Engineer: A tryptophan on one helix stands out in this site, with loops on either side. The target is a DUF4406 domain-containing protein from Porphyromonas levii, possibly a single domain of it: MKQRIYISGPISGIPFDEAKIRFELAELKLRTAYPNAKMVNPTKHPLPKGMRWEWYMLIDLFLLSFCTHIYQLEGWENSDGAVIEERWSQHMKIKKVLLEPEKSLEKK

The starting binder is a nanobody, numbered sequentially: EVQLVESGGGLVQTGDSLRLSCAASGSGSNTYSMAWFRQAPGKQRELVARVGPLGRTDYADFAKVRFTISRDTAKQTVYLQMSSLRPEDTAVYYCAVLRPGEDYWGQGTQVTVSS

The predicted pose of the binder on its target:
């Protein structure tokens, strides 16, 4: 079966340029580890300017609902959006991705 | 768009406390994360603290014990209570509204801590 991996972590809680970099790096690692999986990277959505956080969150939960796996970036525990995604993934029985330890990223 | 007005900076002595305020106004400012960053001369801008739309907070390691971020969502205002200030805390402190693809920044308020 084709895996579909949702990348979860802080987006609206950090500068967006930093979020994009973190999510893109995670996507590269996941493509190396799971070359046949499809990636869902929420920093890549074309979204209208000025969209309320609640609508952004609903769109992300909709996308997560079609995923088979979730990969959680460091810091997700302190992100309101990522905590909701964790709770939703548990309810939907979406499996967590486990990658080997990573030491190239520092918490910001 | 979103406009941010910082206040509360100034010159203080080591050990003092200082409270920074940041009022946000404008379309779409009311539901996203707000944060404080700082930039000392010759250094990169760094996170001090942030608070999410549902109230979760996150702090840089240096700030965890001495600083407290809080938010009045009705007034769209974020506060940074700084205690036990040190000369190393001397920096321009910036308020930010962090929206996906659309970050907004204040002009900054200077905090100077003398020894």
């Amino acid at each position: 079966m084709k895996q579909r991996i949702y990348i979860s972590g802080p987006i609206s809680g950090i500068p967006f340029d930093e979020a994009k970099i973190r999510f893109e790096l995670a996507e590269l690692k996941l493509r190396t580890a799971y070359p046949n999986a499809k990636m869902v990277n929420p920093t890549k959505h074309p979204l209208p300017k000025g969209m309320r956080w609640e609508w952004y969150m609903l769109i992300d939960l909709f996308l997560l609902s079609f995923c088979t796996h979730i990969y959680q970036l460091e810091g997700w525990e302190n992100s309101d959006g990522a905590v909701i995604e964790e709770r939703w993934s548990q309810h939907m029985k979406i499996k967590k991705v486990l990658l080997e330890p990573e030491k190239s990223l520092e918490k910001k | 768009e979103v406009q941010l007005v910082e206040s509360g900076g100034g010159l203080v002595q080591t050990g003092d406390s200082l409270r920074l305020s940041c009022a946000a106004s404008g379309s779409g400012s009311n539901t996203y994360s707000m944060a404080w960053f700082r930039q000392a001369p010759g250094k990169q801008r760094e996170l001090v603290a942030r608070v999410g739309p549902l109230g979760r907070t996150d702090y840089a390691d240096f700030a965890k014990v001495r600083f407290t971020i809080s938010r009045d969502t009705a007034k769209q205002t974020v506060y940074l209570q700084m205690s036990s200030l040190r000369p190393e805390d001397t920096a321009v402190y910036y308020c930010a509204v962090l929206r996906p693809g659309e970050d907004y920044w204040g002009q900054g308020t200077q905090v100077t801590v003398s020894s």

How do they meet?

Analyst: Every complex here is a model, so every binding outcome is a prediction. That tryptophan is the target's Trp53, and the binder's CDR1 and CDR2 both touch it. CDR2 also covers the target's Asn78 and Asp80, while CDR3 reaches its loops around Gly13 and Gly50. Each step mutates the parent sequence, meaning the best binder so far, and is compared with it.

Engineer: What does T31W+G101Y do?

Analyst: It ranks lower, so the parent stays. In CDR1, Thr31 hydrogen-bonds to the target's Trp53 backbone, and in CDR3, Gly101 grazes the target's Phe16. Two aromatic rings may be too bulky here, but the variant cannot be placed reliably enough to tell.

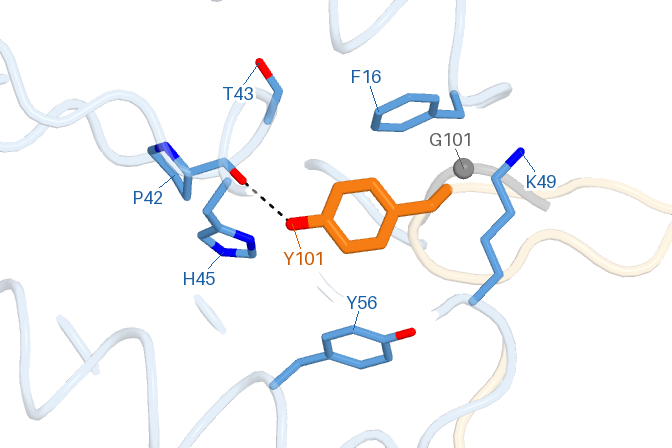
G101Y near the target's Phe16 and Tyr56, with the old side chain gray, the new one orange and target residues blue. Here and below, any dashes link polar atoms that lie close in one sampled model; the text follows the consensus of the predictions, so the two can differ.

Engineer: And L54H+R99Y?

Analyst: That scores far below the parent. Leu54 in CDR2 lies against the target's Trp53 and Asp80, and Arg99 in CDR3 against its Gly50. Histidine's polar ring may replace leucine poorly, though the new pose is uncertain and neither mutation is isolated.

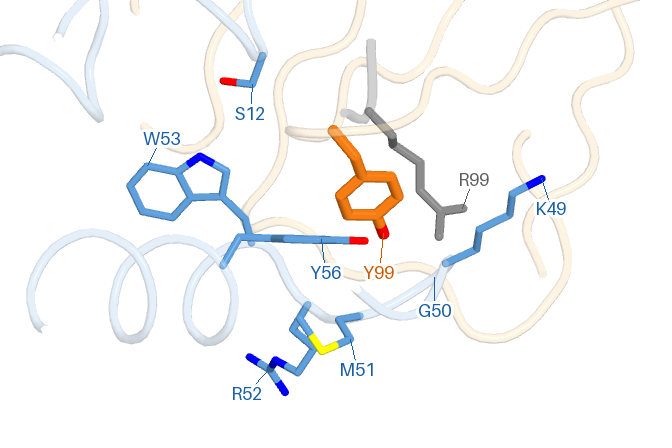
R99Y beside the target's Gly50, Met51 and Trp53.

Engineer: How about Y32R+R99Q?

Analyst: It ranks higher and becomes the parent sequence. Tyr32's packing and hydrogen bonds along the target's Met51 to Trp53 disappear, Arg32 finds no lasting partner, and Gln99 makes only glancing contact. The binder's Thr31 also loses its bond. However, its Ser33 now packs on the target's Ser12 and bonds to that side chain instead of the backbone, and its Arg56 adds a backbone hydrogen bond to the target's Asp80. These contacts don't clearly explain the gain.

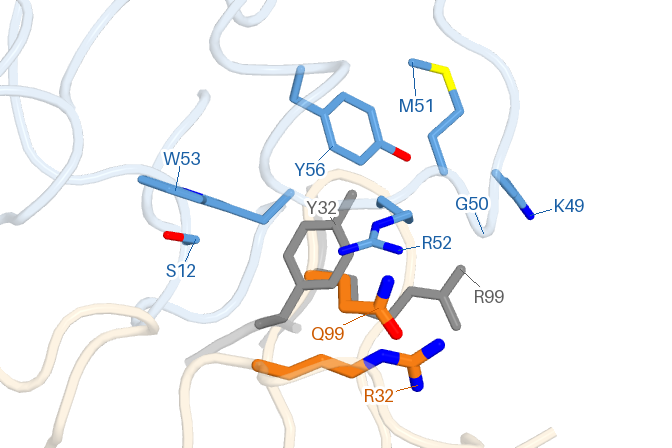
Y32R+R99Q along the target's Gly50, Met51, Arg52 and Trp53.

Engineer: What happens with S33T+E102L?

Analyst: The pair is expected to hurt badly, so it is dropped. No dependable pose emerges. Threonine's extra methyl could crowd the contact with the target's Ser12, and leucine cannot make the side-chain hydrogen bond from CDR3's Glu102 to the target's Gly50 backbone.

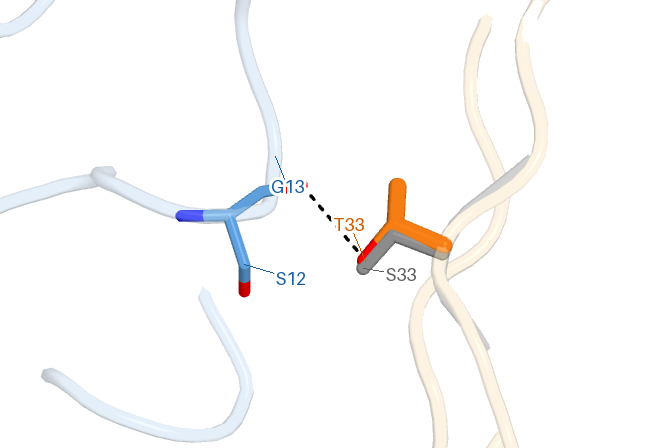
S33T next to the target's Ser12 and Gly13.

Engineer: N30L+P53L+L98E?

Analyst: It ranks much lower. In the parent, Asn30 of CDR1 touches the target's Arg52, Pro53 of CDR2 its Trp53 and Asp80, and Leu98 of CDR3 its Gly13 to Pro15. Placing a charge against that largely nonpolar loop, or losing proline's rigidity, could be costly, but the variant's placement is unresolved.

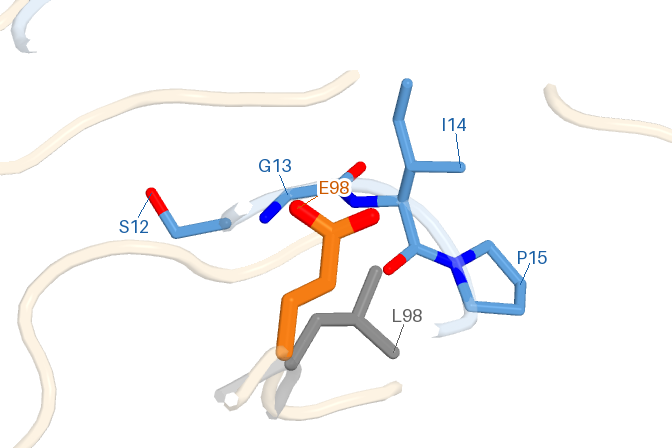
L98E by the target's Gly13, Ile14 and Pro15, with the variant overlaid on the parent's pose.

Engineer: Where does T31S+G52K+P100A land?

Analyst: Above the parent in score, so all three carry forward. Ser31 hydrogen-bonds to the target's Glu54, where Thr31 had no steady partner. In CDR2, Gly52 only brushed the target's Asp80, whereas Lys52 reaches its Asn78 backbone, bringing positive charge to an acidic region. In CDR3, Ala100 rests on the target's Tyr56, where proline touched Ile11.

Elsewhere, the binder's Arg56 gains a bond to the target's Glu77 backbone and its Gln99 packs on the target's Trp53. The bond to the target's Ser12 and two backbone bonds to its Asp80 are lost. The new polar contacts plausibly help, but the credit cannot be divided.

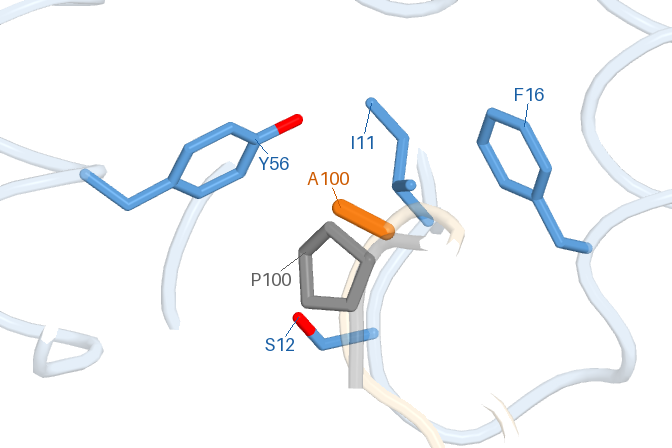
P100A among the target's Ile11, Phe16 and Tyr56.

Engineer: What about L54I+G101N?

Analyst: It scores well below the new parent, with no trustworthy pose. Isoleucine branches nearer the backbone, which might disturb Leu54's packing on the target's Trp53 and its backbone bond to the target's Asp80. Gly101 hardly touches the target, so its value may lie in letting CDR3 bend.

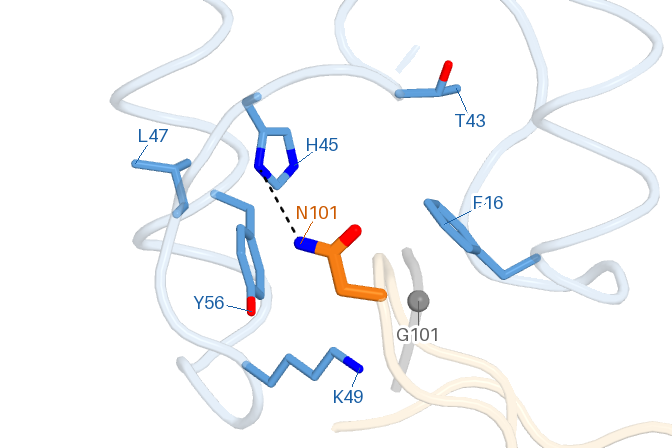
G101N near the target's Phe16, His45 and Tyr56.

Engineer: And L54W+R56Y+L98P?

Analyst: These are expected to hurt greatly. The modelled position is doubtful, but chemistry suggests three problems. Tryptophan needs more room than Leu54, tyrosine cannot keep Arg56's salt bridge to the target's Asp80, and proline could disrupt Leu98's backbone hydrogen bond with the target's Gly13.

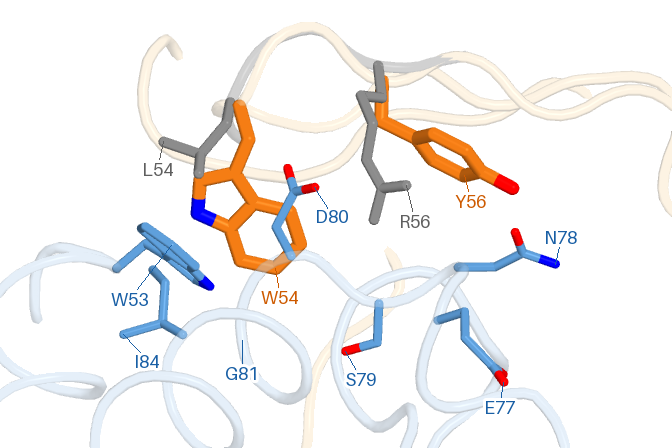
L54W+R56Y near the target's Trp53, Asn78 and Asp80, with the variant overlaid on the parent's pose.

Engineer: How does Q99L+E102R fare?

Analyst: It ranks far lower. Gln99 bonds to the target's Met51 backbone and packs on its Trp53, while Leu99 holds neither. Arg102 still touches the target's Lys49, but sets like charges together and loses the bond to its Gly50. At the target's Glu54, a salt bridge from the binder's Arg32 replaces the Ser31 bond, apparently without compensating.

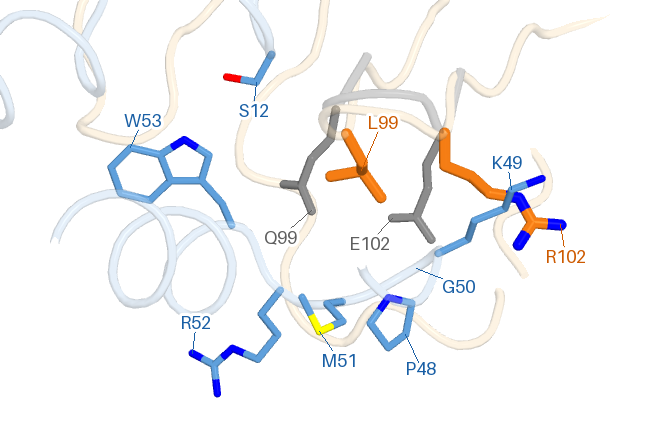
Q99L+E102R beside the target's Lys49, Gly50 and Met51.

Engineer: P53S+G101Y?

Analyst: The variant scores a long way below the parent, and its docking is unclear. Serine offers less surface than Pro53 to the target's Trp53 and Asp80, while tyrosine removes Gly101's flexibility. Either could be responsible.

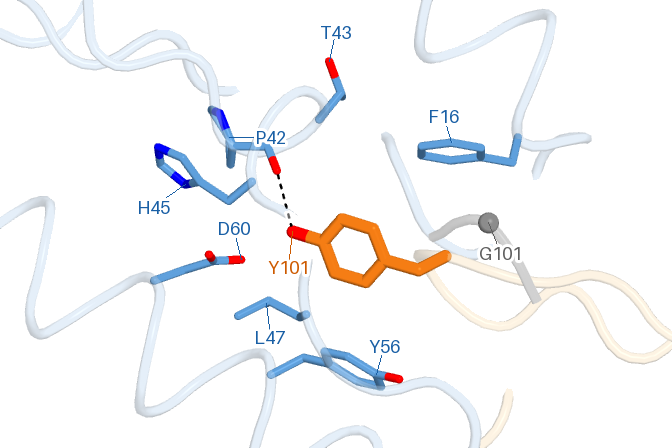
G101Y near the target's Phe16, His45 and Leu47.

Engineer: What comes of S33E+E102D?

Analyst: It ranks much lower, although the contacts look intact. Glu33 packs on the target's Ser12 and Gly13, which serine only skimmed. Asp102 keeps glutamate's contacts with the target's Lys49 and Gly50, and the binder's Arg32 gains a bond to that glycine's backbone. Contacts don't account for the drop, though partly burying Glu33's charge might.

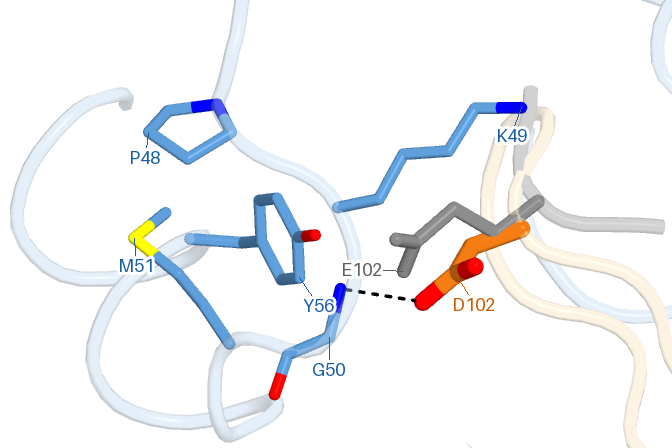
E102D next to the target's Lys49 and Gly50.

Engineer: And R50S+L98I+G101T?

Analyst: A large predicted loss: it scores far below the parent and has no reliable pose. Arg50 in CDR2 and Leu98 both pack on and hydrogen-bond to the target's Gly13. Serine is probably too short to do so, and the branched isoleucine and threonine may reshape CDR3.

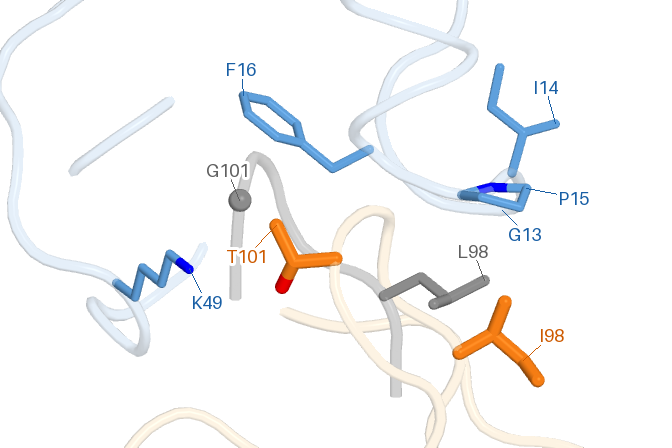
L98I+G101T by the target's Gly13, Ile14, Pro15 and Phe16.

Engineer: What does L54I+R56K give?

Analyst: It is expected to hurt severely, conservative as it looks. Arg56 spans the target's Glu77 backbone, Asn78 and Asp80, and lysine keeps the charge without the broad hydrogen-bonding head. Isoleucine may also fit poorly against the target's Trp53. An ambiguous pose leaves both as conjecture.

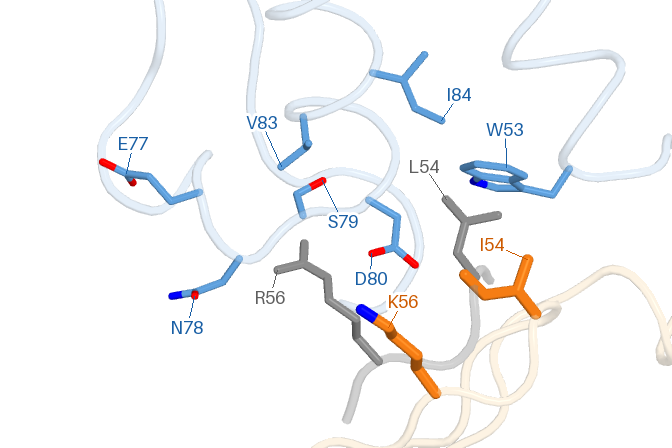
L54I+R56K near the target's Trp53, Glu77, Asn78 and Asp80.

Engineer: How about S31H+D58L?

Analyst: That ranks far lower and cannot be positioned with confidence. Histidine may not reproduce Ser31's bond to the target's Glu54. Asp58 in CDR2 only grazes the target's Asn78, so its contacts reveal little.

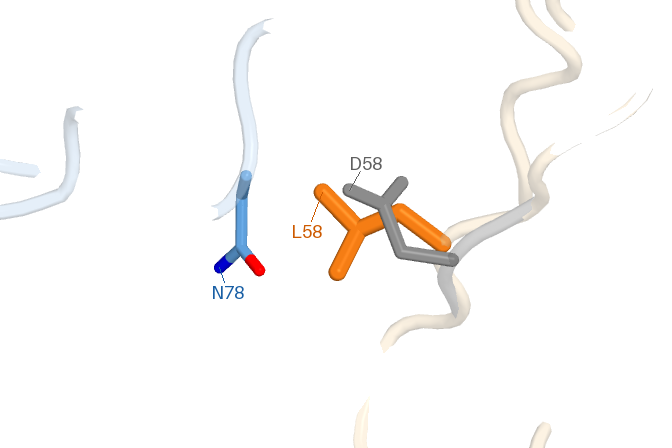
D58L beside the target's Asn78, with the variant overlaid on the parent's pose.

Engineer: R32Y+L54I?

Analyst: This scores far below the parent too, and its pose is uncertain. It restores the original tyrosine where Arg32 lightly touches the target's Gly50 and Met51. L54I has now appeared in three poor variants, making its fit against the target's Trp53 suspect, though it never appears alone.

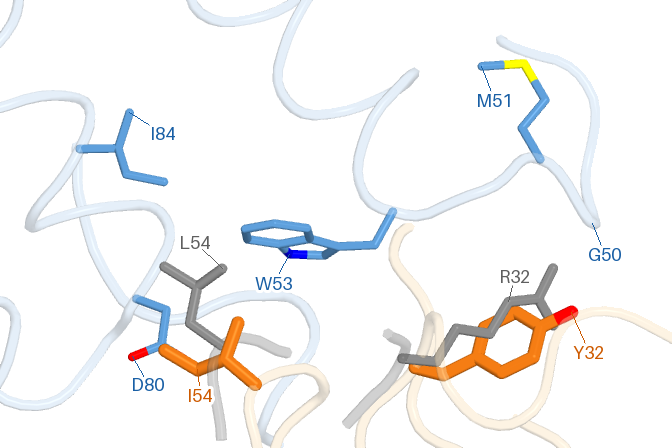
R32Y+L54I around the target's Met51, Trp53 and Asp80.

Engineer: And S29F+S33A?

Analyst: The pair is expected to help, and both join the parent sequence. Ala33 packs on the target's Ser12, which serine barely reached, and the binder's Arg32 now packs on the target's Gly50 and bonds to its backbone. Position 29 in CDR1 has no steady target contact before or after. A snugger CDR1 is a reasonable inference, but either mutation could produce it.

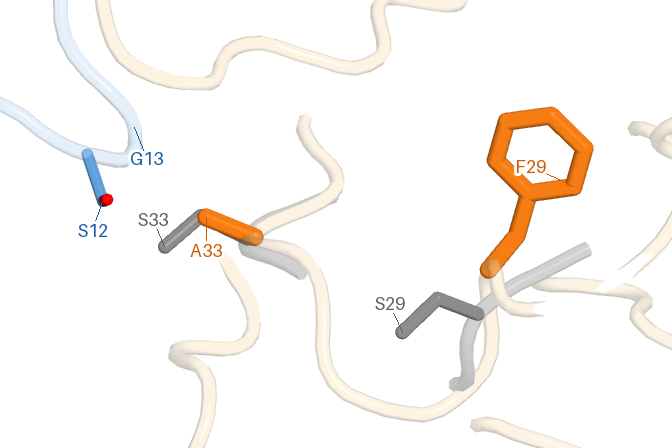
S29F+S33A, with the target's Ser12 and Gly13 drawn.

Engineer: What about R32S+Q99Y?

Analyst: It scores about level with the parent, which is kept. Ser32 gives up arginine's bonds to the target's Gly50 and Met51 backbone, and Ser31 loses the target's Glu54. In exchange, Tyr99 keeps glutamine's contacts and adds a bond to the target's Trp53 backbone, while the binder's Asn30 reaches the target's Gly50 and Met51. The trade seems to balance, and it shows that tyrosine at 99 can be tolerated.

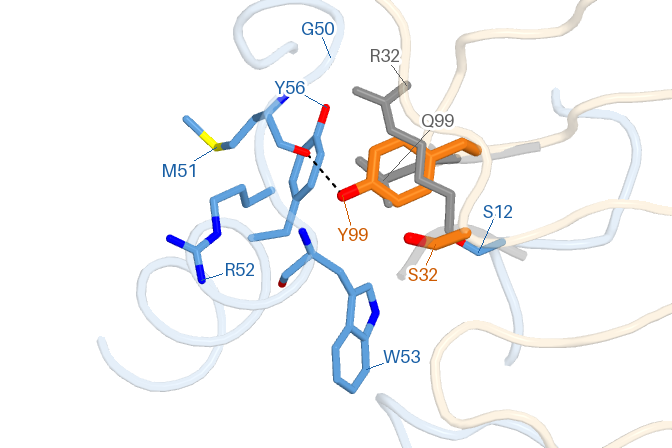
R32S+Q99Y along the target's Gly50, Met51 and Trp53.

Engineer: And A33Q+A100V?

Analyst: It ranks much lower and is dropped. Gln33 hydrogen-bonds to the target's Ser12, where alanine only packed, and Val100 adds the target's Ile11 to its Tyr56 contact. Yet the binder's Arg32 loses its hold on the target's Gly50 and Met51. The larger side chains may shift the loops.

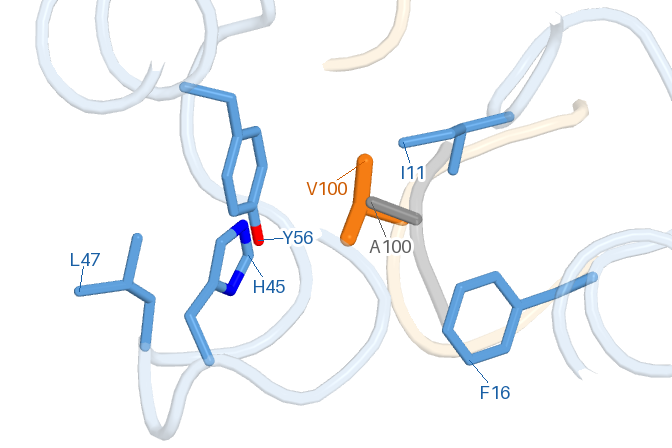
A100V among the target's Ile11, Phe16 and Tyr56.

Engineer: Which design is best overall?

Analyst: The one carrying S29F+T31S+Y32R+S33A+G52K+R99Q+P100A. It ranks far higher than the start, and its interface is predicted with confidence: EVQLVESGGGLVQTGDSLRLSCAASGSGFNSRAMAWFRQAPGKQRELVARVKPLGRTDYADFAKVRFTISRDTAKQTVYLQMSSLRPEDTAVYYCAVLQAGEDYWGQGTQVTVSS

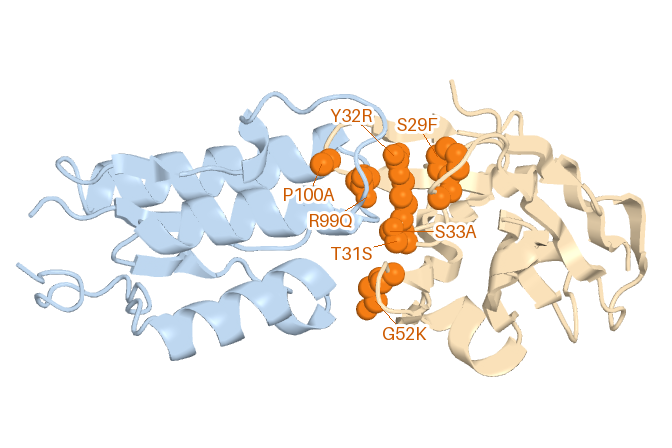
The final complex, with the target pale blue, the binder pale orange and side chains that differ from the start as orange spheres.

Engineer: So what does this target want from a binder?

Analyst: The predictions favor Pro53 and Leu54 against the target's Trp53 and Asp80, with positively charged Lys52 and Arg56 at its acidic Glu77 to Asp80 stretch. The target's Gly13 to Phe16 segment is held by the binder's Arg50, Leu98 and Asp103, with framework Phe37 and Trp105 on the target's Pro15.

The target's Gly50 and Met51 backbone suits hydrogen-bonding side chains, here the binder's Arg32, Gln99 and Glu102. Small residues are favored at binder positions 31, 33 and 100, facing the target's Glu54, Ser12 and Tyr56, along with glycine at 101.

The predictions argue against enlarging position 33, replacing Leu54, Arg56, Leu98 or Gly101, and removing the negative charge at 102. Because every step combines mutations, these are patterns across variants, with no single mutation's effect established.